Q: How can a binder grip a site crowded with arginines and lysines, where a glycine-containing loop offers backbone and only a little nonpolar surface? The target is the selenocysteine-specific elongation factor from Gammaproteobacteria.

Target sequence: MWDKVDALLGDEPWWVRDLAKETGEEEQAMRQLLRSAAQQGLVTAILKDRYYRNDRLQTFADLIRELDQTHGATNAADFRDRLGVGRKLAIQILEYFDKTGFTRRRGNDHLLRDKALFTPSR

Starting minibinder, 75 residues: QEYYGEFEGQLLTKEQYEAVQRLRRSFKLDAKDIEYELRGKGDPEAMQREKEQAYQEMIADMRAELAESERRANQ

Modelled complex:
């Protein structure tokens, strides 16, 4: 089952329900698979039941570092525009990083906090 | 005289038009995301309210972009 999901994930976020539908699997079985894959460091839920591949999530962390270095913070509008995504998804991603402690929110800005999190590998 | 369209009666420069078009595309993506998130919950009124809110946020963002553009031009 993982091989089918791995082929589908790409660079886009996926809802558990949509992955289950596309693979023809039961939703609860897909939820358990993705929970296990997350424990193995392959994917991350940015909110309940919505997943990114971890290598894609790392690119968001890299962009947050870049924006923090060049502008002193990351705001949702700049992040949205750089990613070419909707405002809703951009905020969901930034709020995930706030939850991890990588950033903290100050008004409309997200500031780097625990800079050691999401360190790029090689 | 280079203008590329209008927003709320204001003629747009090329840069303003491009910002407005980016915000329109972002709204279309939000609308699709709202549909996927709320699909199957059987509450079309909630879906429509979420889309309307996203539309109003887009309009507010467009107004802010144009105000900032005018502020830069007046420096």
């Amino acid at each position: 089952m993982w091989d089918k999901v791995d082929a589908l994930l790409g660079d886009e976020p996926w809802w558990v329900r949509d992955l289950a539908k596309e693979t023809g699997e039961e939703e609860q079985a897909m939820r358990q698979l993705l929970r296990s894959a997350a424990q193995q460091g392959l994917v991350t839920a940015i909110l309940k039941d919505r997943y990114y591949r971890n290598d894609r999530l790392q690119t968001f962390a890299d962009l947050i570092r870049e924006l923090d270095q060049t502008h002193g913070a990351t705001n949702a509008a700049d992040f949205r525009d750089r990613l070419g995504v909707g405002r809703k998804l951009a905020i969901q991603i930034l709020e995930y990083f706030d939850k991890t402690g990588f950033t903290r929110r100050r008004g409309n800005d997200h500031l780097l906090r625990d800079k050691a999190l999401f360190t790029p590998s090689r | 005289q280079e203008y590329y369209g209008e927003f709320e009666g204001q003629l747009l420069t090329k840069e303003q038009y491009e910002a407005v078009q980016r915000l329109r595309r972002s709204f279309k993506l939000d609308a699709k995301d709202i549909e996927y998130e709320l699909r199957g919950k059987g509450d079309p009124e909630a879906m429509q309210r979420e889309k309307e809110q996203a539309y109003q946020e887009m309009i507010a963002d467009m107004r802010a972009e144009l105000a900032e553009s005018e502020r830069r031009a007046n420096q």

A: Opposite charges, hydrogen bonds and close packing are all possible means. Every structure and binding change here is a computed prediction, not an observation.

Q: Binder E37, in helix 1, rests against target W15 and forms a salt bridge with K88. Is E37I better, worse or equivalent?

A: Far worse, by prediction. No reliable binding pose emerges, perhaps because isoleucine cannot pair with the lysine.

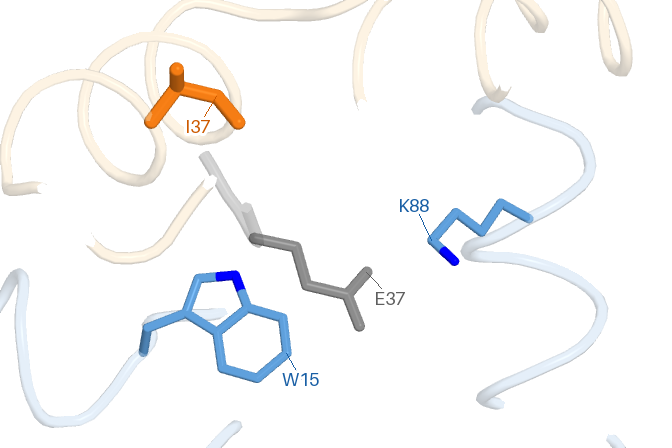
E37I overlaid on the earlier pose, with the old side chain gray, the new one orange, and target W15 and K88 blue. Throughout, dashed lines are the polar contacts of just the one model drawn; only those that persist from model to model count as bonds in the text.

Q: Binder D30, in helix 1, touches target G86 and R87 and hydrogen-bonds to the backbone of R87 and K88. Would D30W hold on more firmly?

A: No, far less firmly in the model, with no trustworthy pose. A bulky indole probably cannot replace a carboxylate against that backbone.

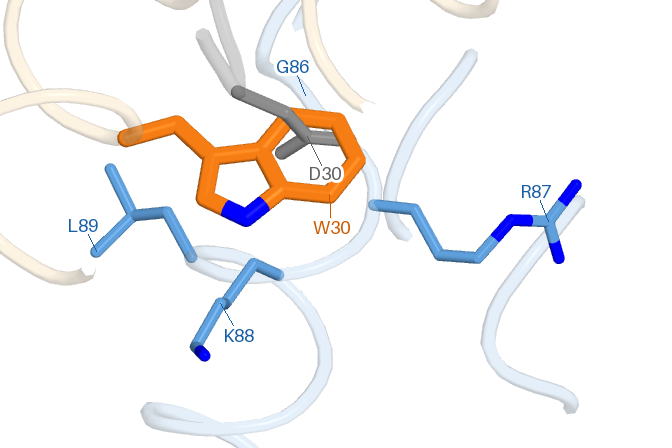
D30W beside target G86, R87, K88 and L89.

Q: Binder E57, in helix 2, forms a salt bridge with target R87. Is E57Y predicted to bind more strongly?

A: Yes, and it becomes the incumbent, the best design so far and the base for further replacements. Y57 lies against R87, suggesting that a ring suits this arginine better than a countercharge does.

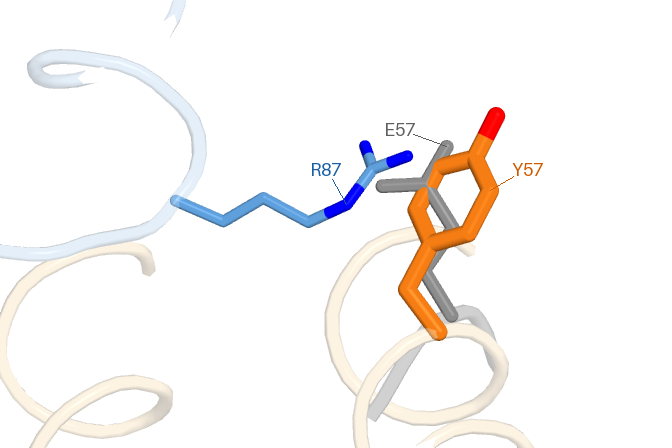
E57Y beside target R87.

Q: How does D30Q rate, putting an amide where the aspartate bonds to the backbone of target R87 and K88?

A: As a far worse predicted binder, without a dependable pose. Glutamine can hydrogen-bond, so its extra length or missing charge may be responsible.

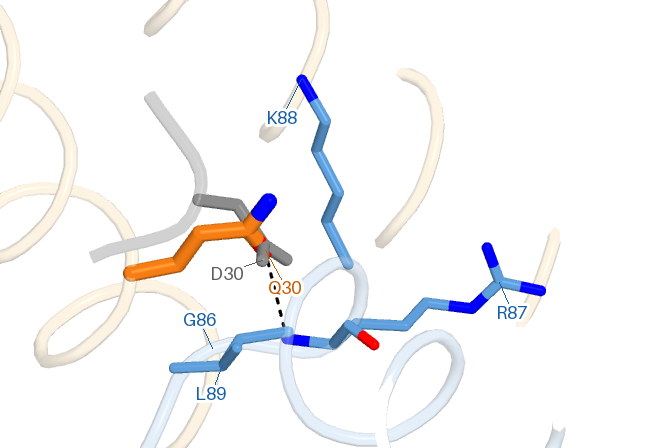
D30Q with target residues G86 through L89.

Q: Binder D33, in helix 1, pairs with target R50. Would D33E tighten the hold?

A: No, the modelled hold loosens. E33 keeps the salt bridge and touches target K88, while binder L29 reaches target G86. These contacts don't explain the decline.

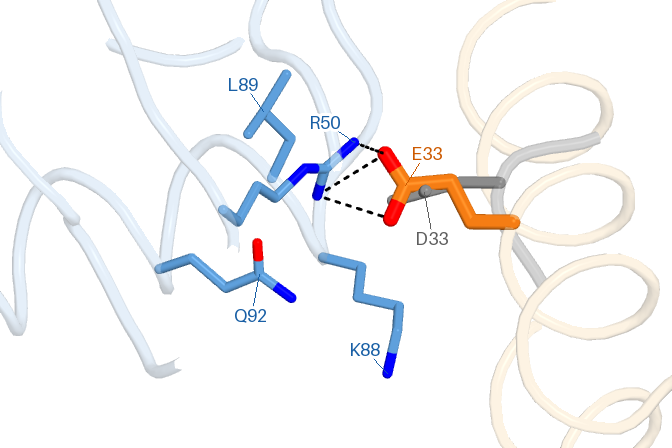
D33E among target R50, K88, L89 and Q92.

Q: Binder loop residue R39 pairs with target D18 but sits near the like charge of R17. Is R39E predicted to bind more strongly?

A: No, it appears comparable and is not kept. E39 pairs with R17 instead, so trading salt bridges may even out. Binder R22 also meets target D81, and binder E37 hydrogen-bonds to target Q92.

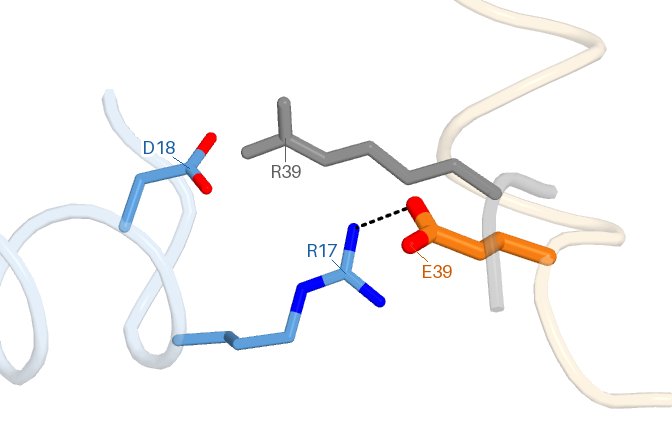
R39E near target R17 and D18.

Q: Evaluate D30Y, at the aspartate that lies against target G86 and R87: better, worse or equivalent?

A: Far worse, as computed. The binder cannot be placed with confidence; a hydroxyl on a large ring is probably a poor substitute for a compact carboxylate.

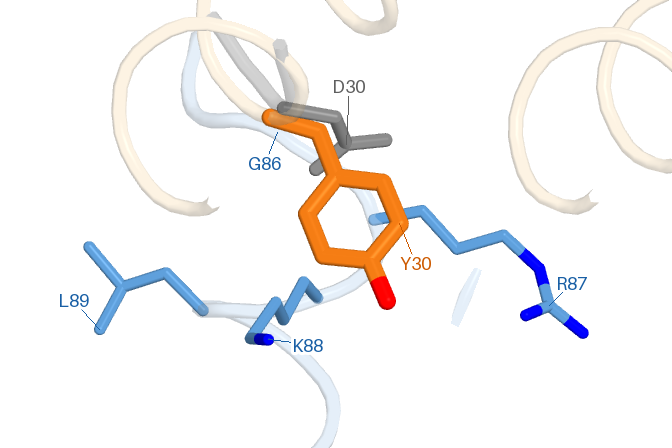
D30Y overlaid on the earlier pose, with target G86 through L89.

Q: Binder L29, in helix 1, leans on target V85. Would L29F grip more firmly?

A: Yes, the predicted grip is firmer, and L29F joins E57Y in the incumbent. F29 touches target V85, G86 and L89, so the broader ring likely covers this nonpolar patch more fully.

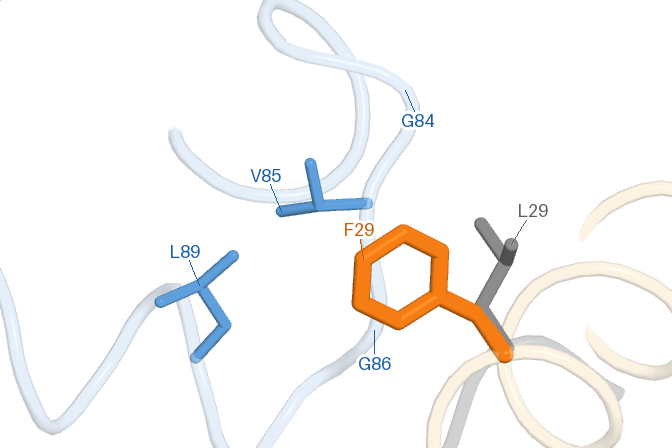
L29F beside target G84, V85, G86 and L89.

Q: With F29 present, binder D33 still pairs with target R50. Is D33E predicted to strengthen binding here?

A: No, it appears weaker. The R50 bridge survives, but binder E50 loses its bridge to target K88. The longer side chain may disturb neighboring charge pairs.

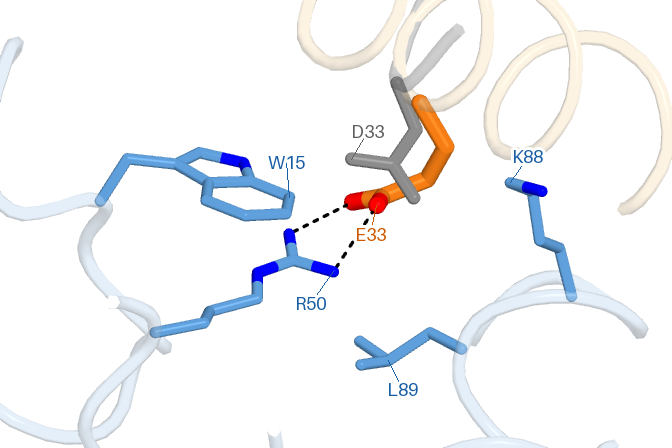
D33E with target W15, R50, K88 and L89.

Q: Binder Y36, in helix 1, hydrogen-bonds through its backbone to target R17. How does Y36F compare?

A: About equivalent in prediction, so Y36 stays. The backbone bond persists, and binder D61 gains a bridge to target R87. The hydroxyl seems dispensable.

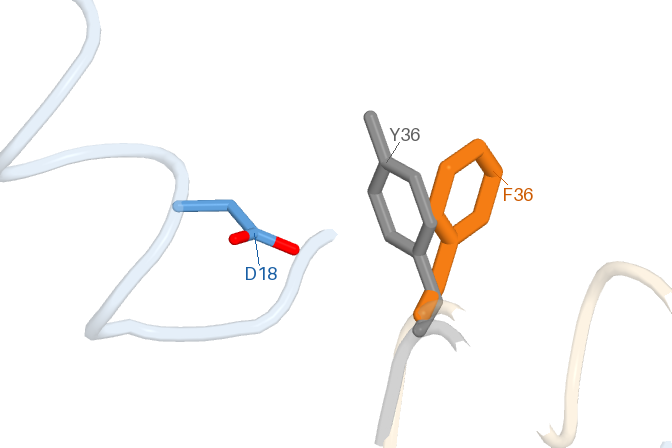
Y36F near target D18.

Q: Binder Y57 rests on target R87. Would Y57D hold the target more firmly?

A: No, less firmly, according to the model. D57 both touches R87 and forms a salt bridge with it, yet this apparently counts for less than the ring's broad face.

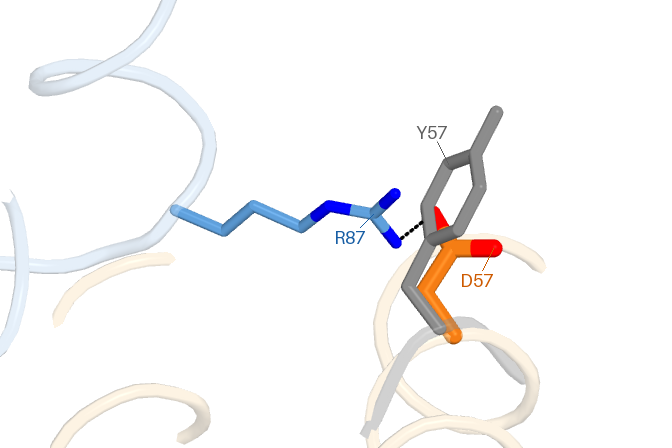
Y57D beside target R87.

Q: Binder D30 still bonds to the backbone of target R87 and K88. Is D30Y predicted to bind more strongly alongside F29?

A: No, it appears far weaker, again with no reliable pose. Better packing next door does not seem to compensate for losing the aspartate.

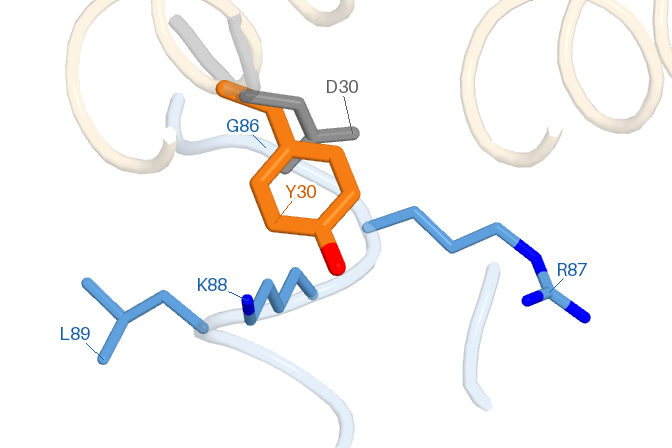
D30Y superimposed on the earlier pose, near target G86 through L89.

Q: Binder L38, in helix 1, makes no consistent target contact. Is L38Q better, worse or equivalent?

A: Equivalent, as modelled, and not kept. Q38 likewise finds no steady partner, which probably explains this. Elsewhere, binder R39 nears the like charge of target K21, and binder D61 pairs with target R87.

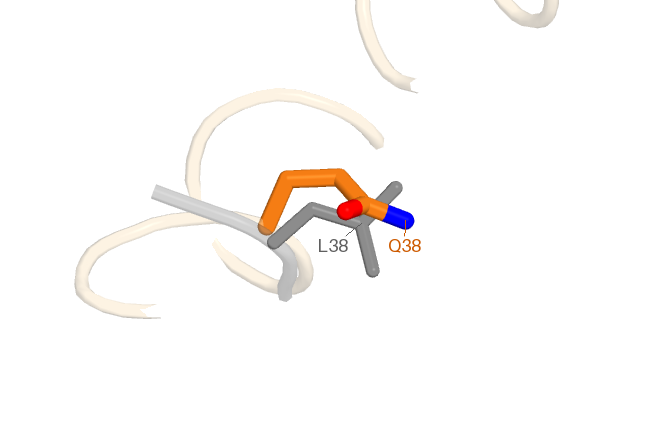
L38Q, with no target residue close enough to draw.

Q: Would Y57R, replacing the ring against target R87, give a firmer hold?

A: No, a weaker one is expected. R57 still touches R87, but the neighboring positive charges probably repel.

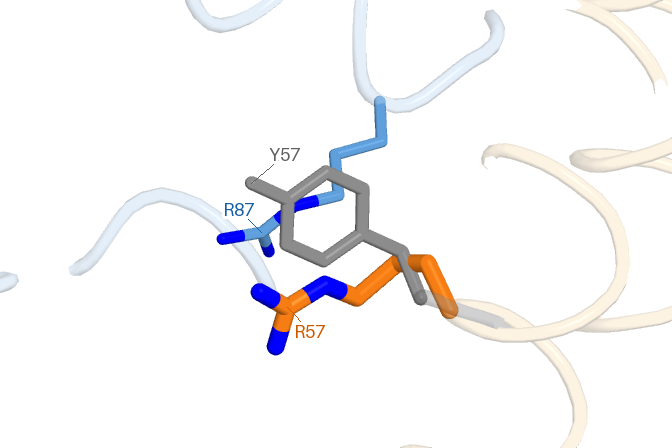
Y57R next to target R87.

Q: D33Q removes the charge that pairs with target R50. Is it predicted to bind more strongly?

A: No, it appears weaker. Q33 hydrogen-bonds to target R50 and Q92 and touches K88, and binder I34 and E37 gain contacts. However, binder F29 leaves target G86 and L89, and binder E50 loses target K88. The lost packing and salt bridges plausibly outweigh the gains.

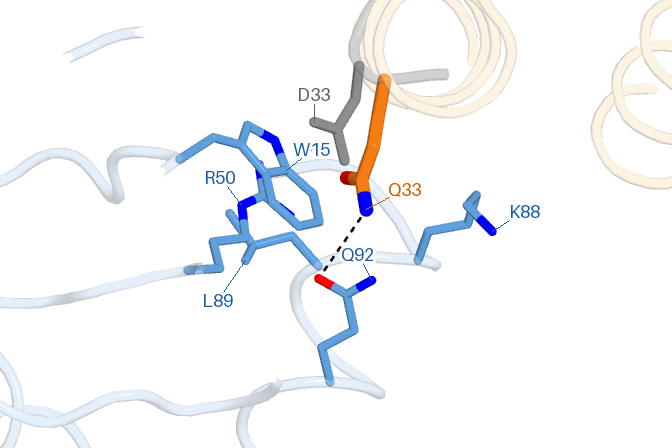
D33Q among target W15, R50, K88, L89 and Q92.

Q: Binder L23, in helix 1, only grazes target R80. How does L23N fare in its trial?

A: It is a better predicted binder and enters the incumbent. N23 hydrogen-bonds to R80, likely a better match for arginine's polar tip. Binder R22, S26 and D30 gain packing against target D81, R80 and K88 respectively, although binder D61 loses its bridge to R80.

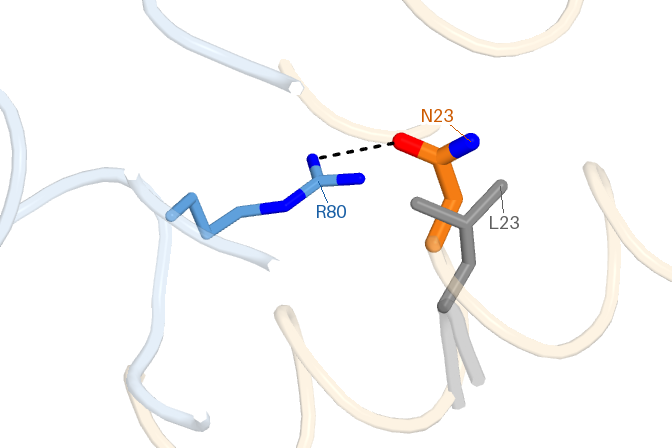
L23N beside target R80.

Q: Would N23W, replacing that hydrogen-bond partner of target R80, hold on more firmly?

A: No, far less firmly by prediction. W23 lies against target A77 and R80, but the hydrogen bond goes, as does binder R22's packing with target D81. Bulk seems a poor substitute for a polar fit.

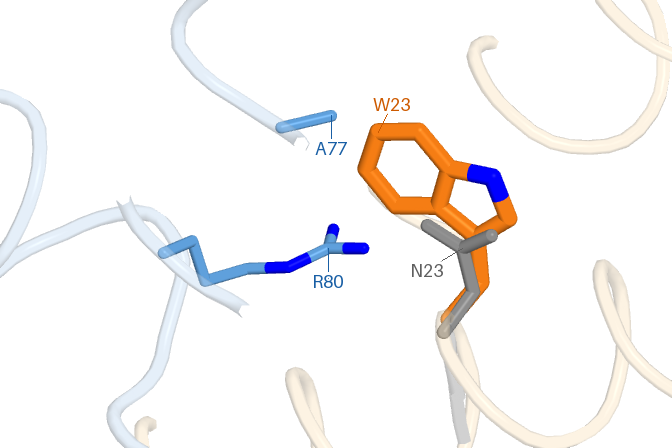
N23W with target A77 and R80.

Q: With N23 in place, binder D33 remains paired with target R50. Is D33E predicted to bind more strongly in this setting?

A: No, it again appears weaker. E33 keeps R50, while the bridge between binder E50 and target K88 disappears. Reach evidently matters here as well as charge.

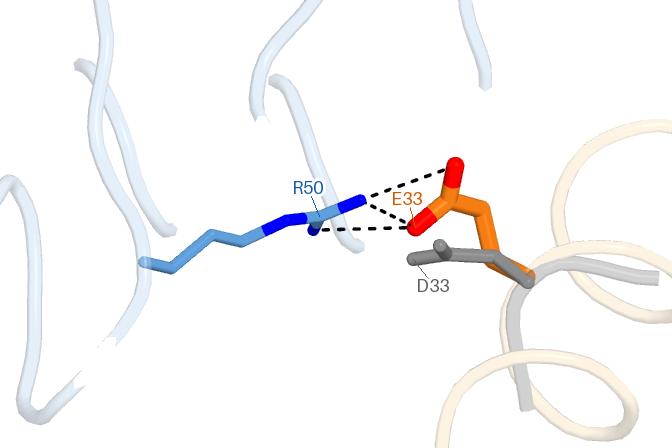
D33E beside target R50.

Q: Binder D30 now nestles against target G86, R87 and K88, retaining its bonds to their stretch of backbone. Is D30M better, worse or equivalent?

A: Far worse in the prediction, with no credible pose. Methionine is flexible, but presumably cannot reproduce the carboxylate's hydrogen bonds.

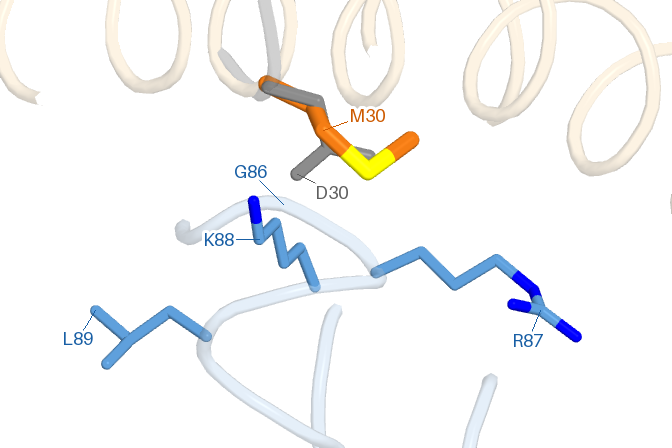
D30M overlaid on the earlier pose, with target G86 through L89.

Q: Which design is best overall?

A: The incumbent carrying L23N, L29F and E57Y. It is predicted to bind far better than the start, and its interface is modelled with confidence.

Final sequence: QEYYGEFEGQLLTKEQYEAVQRNRRSFKFDAKDIEYELRGKGDPEAMQREKEQAYQYMIADMRAELAESERRANQ

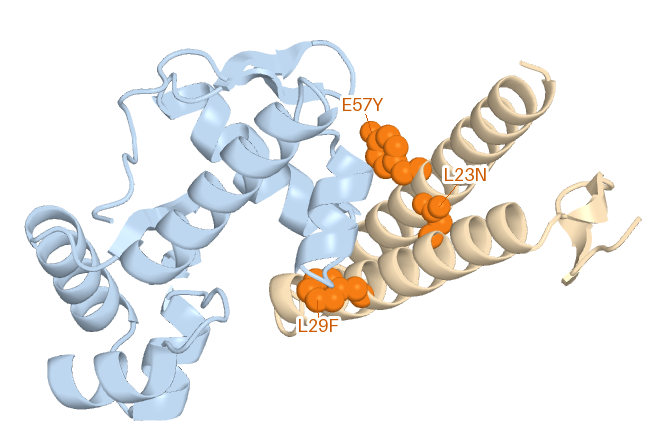
The final complex, with the target pale blue, the binder pale orange, and the side chains of L23N, L29F and E57Y as orange spheres.

Q: What does this target want from a binder?

A: The predictions favor an aspartate at binder position 30, bonded to the backbone of target R87 and K88. Around it, they favor phenylalanine at 29 over target V85, G86 and L89, a small hydrogen-bonding amide at 23 for target R80, and tyrosine at 57 against target R87. They also favor keeping the short acid at 33 for target R50 and the glutamate at 37 for target W15 and K88, though only isoleucine is compared there.

They disfavor larger, neutral residues at 30, longer ones at 33, tryptophan at 23, and either charge at 57. The replacements at 36, 38 and 39 make little difference. Even on this positive surface, the fit of each side chain appears to matter as much as its charge.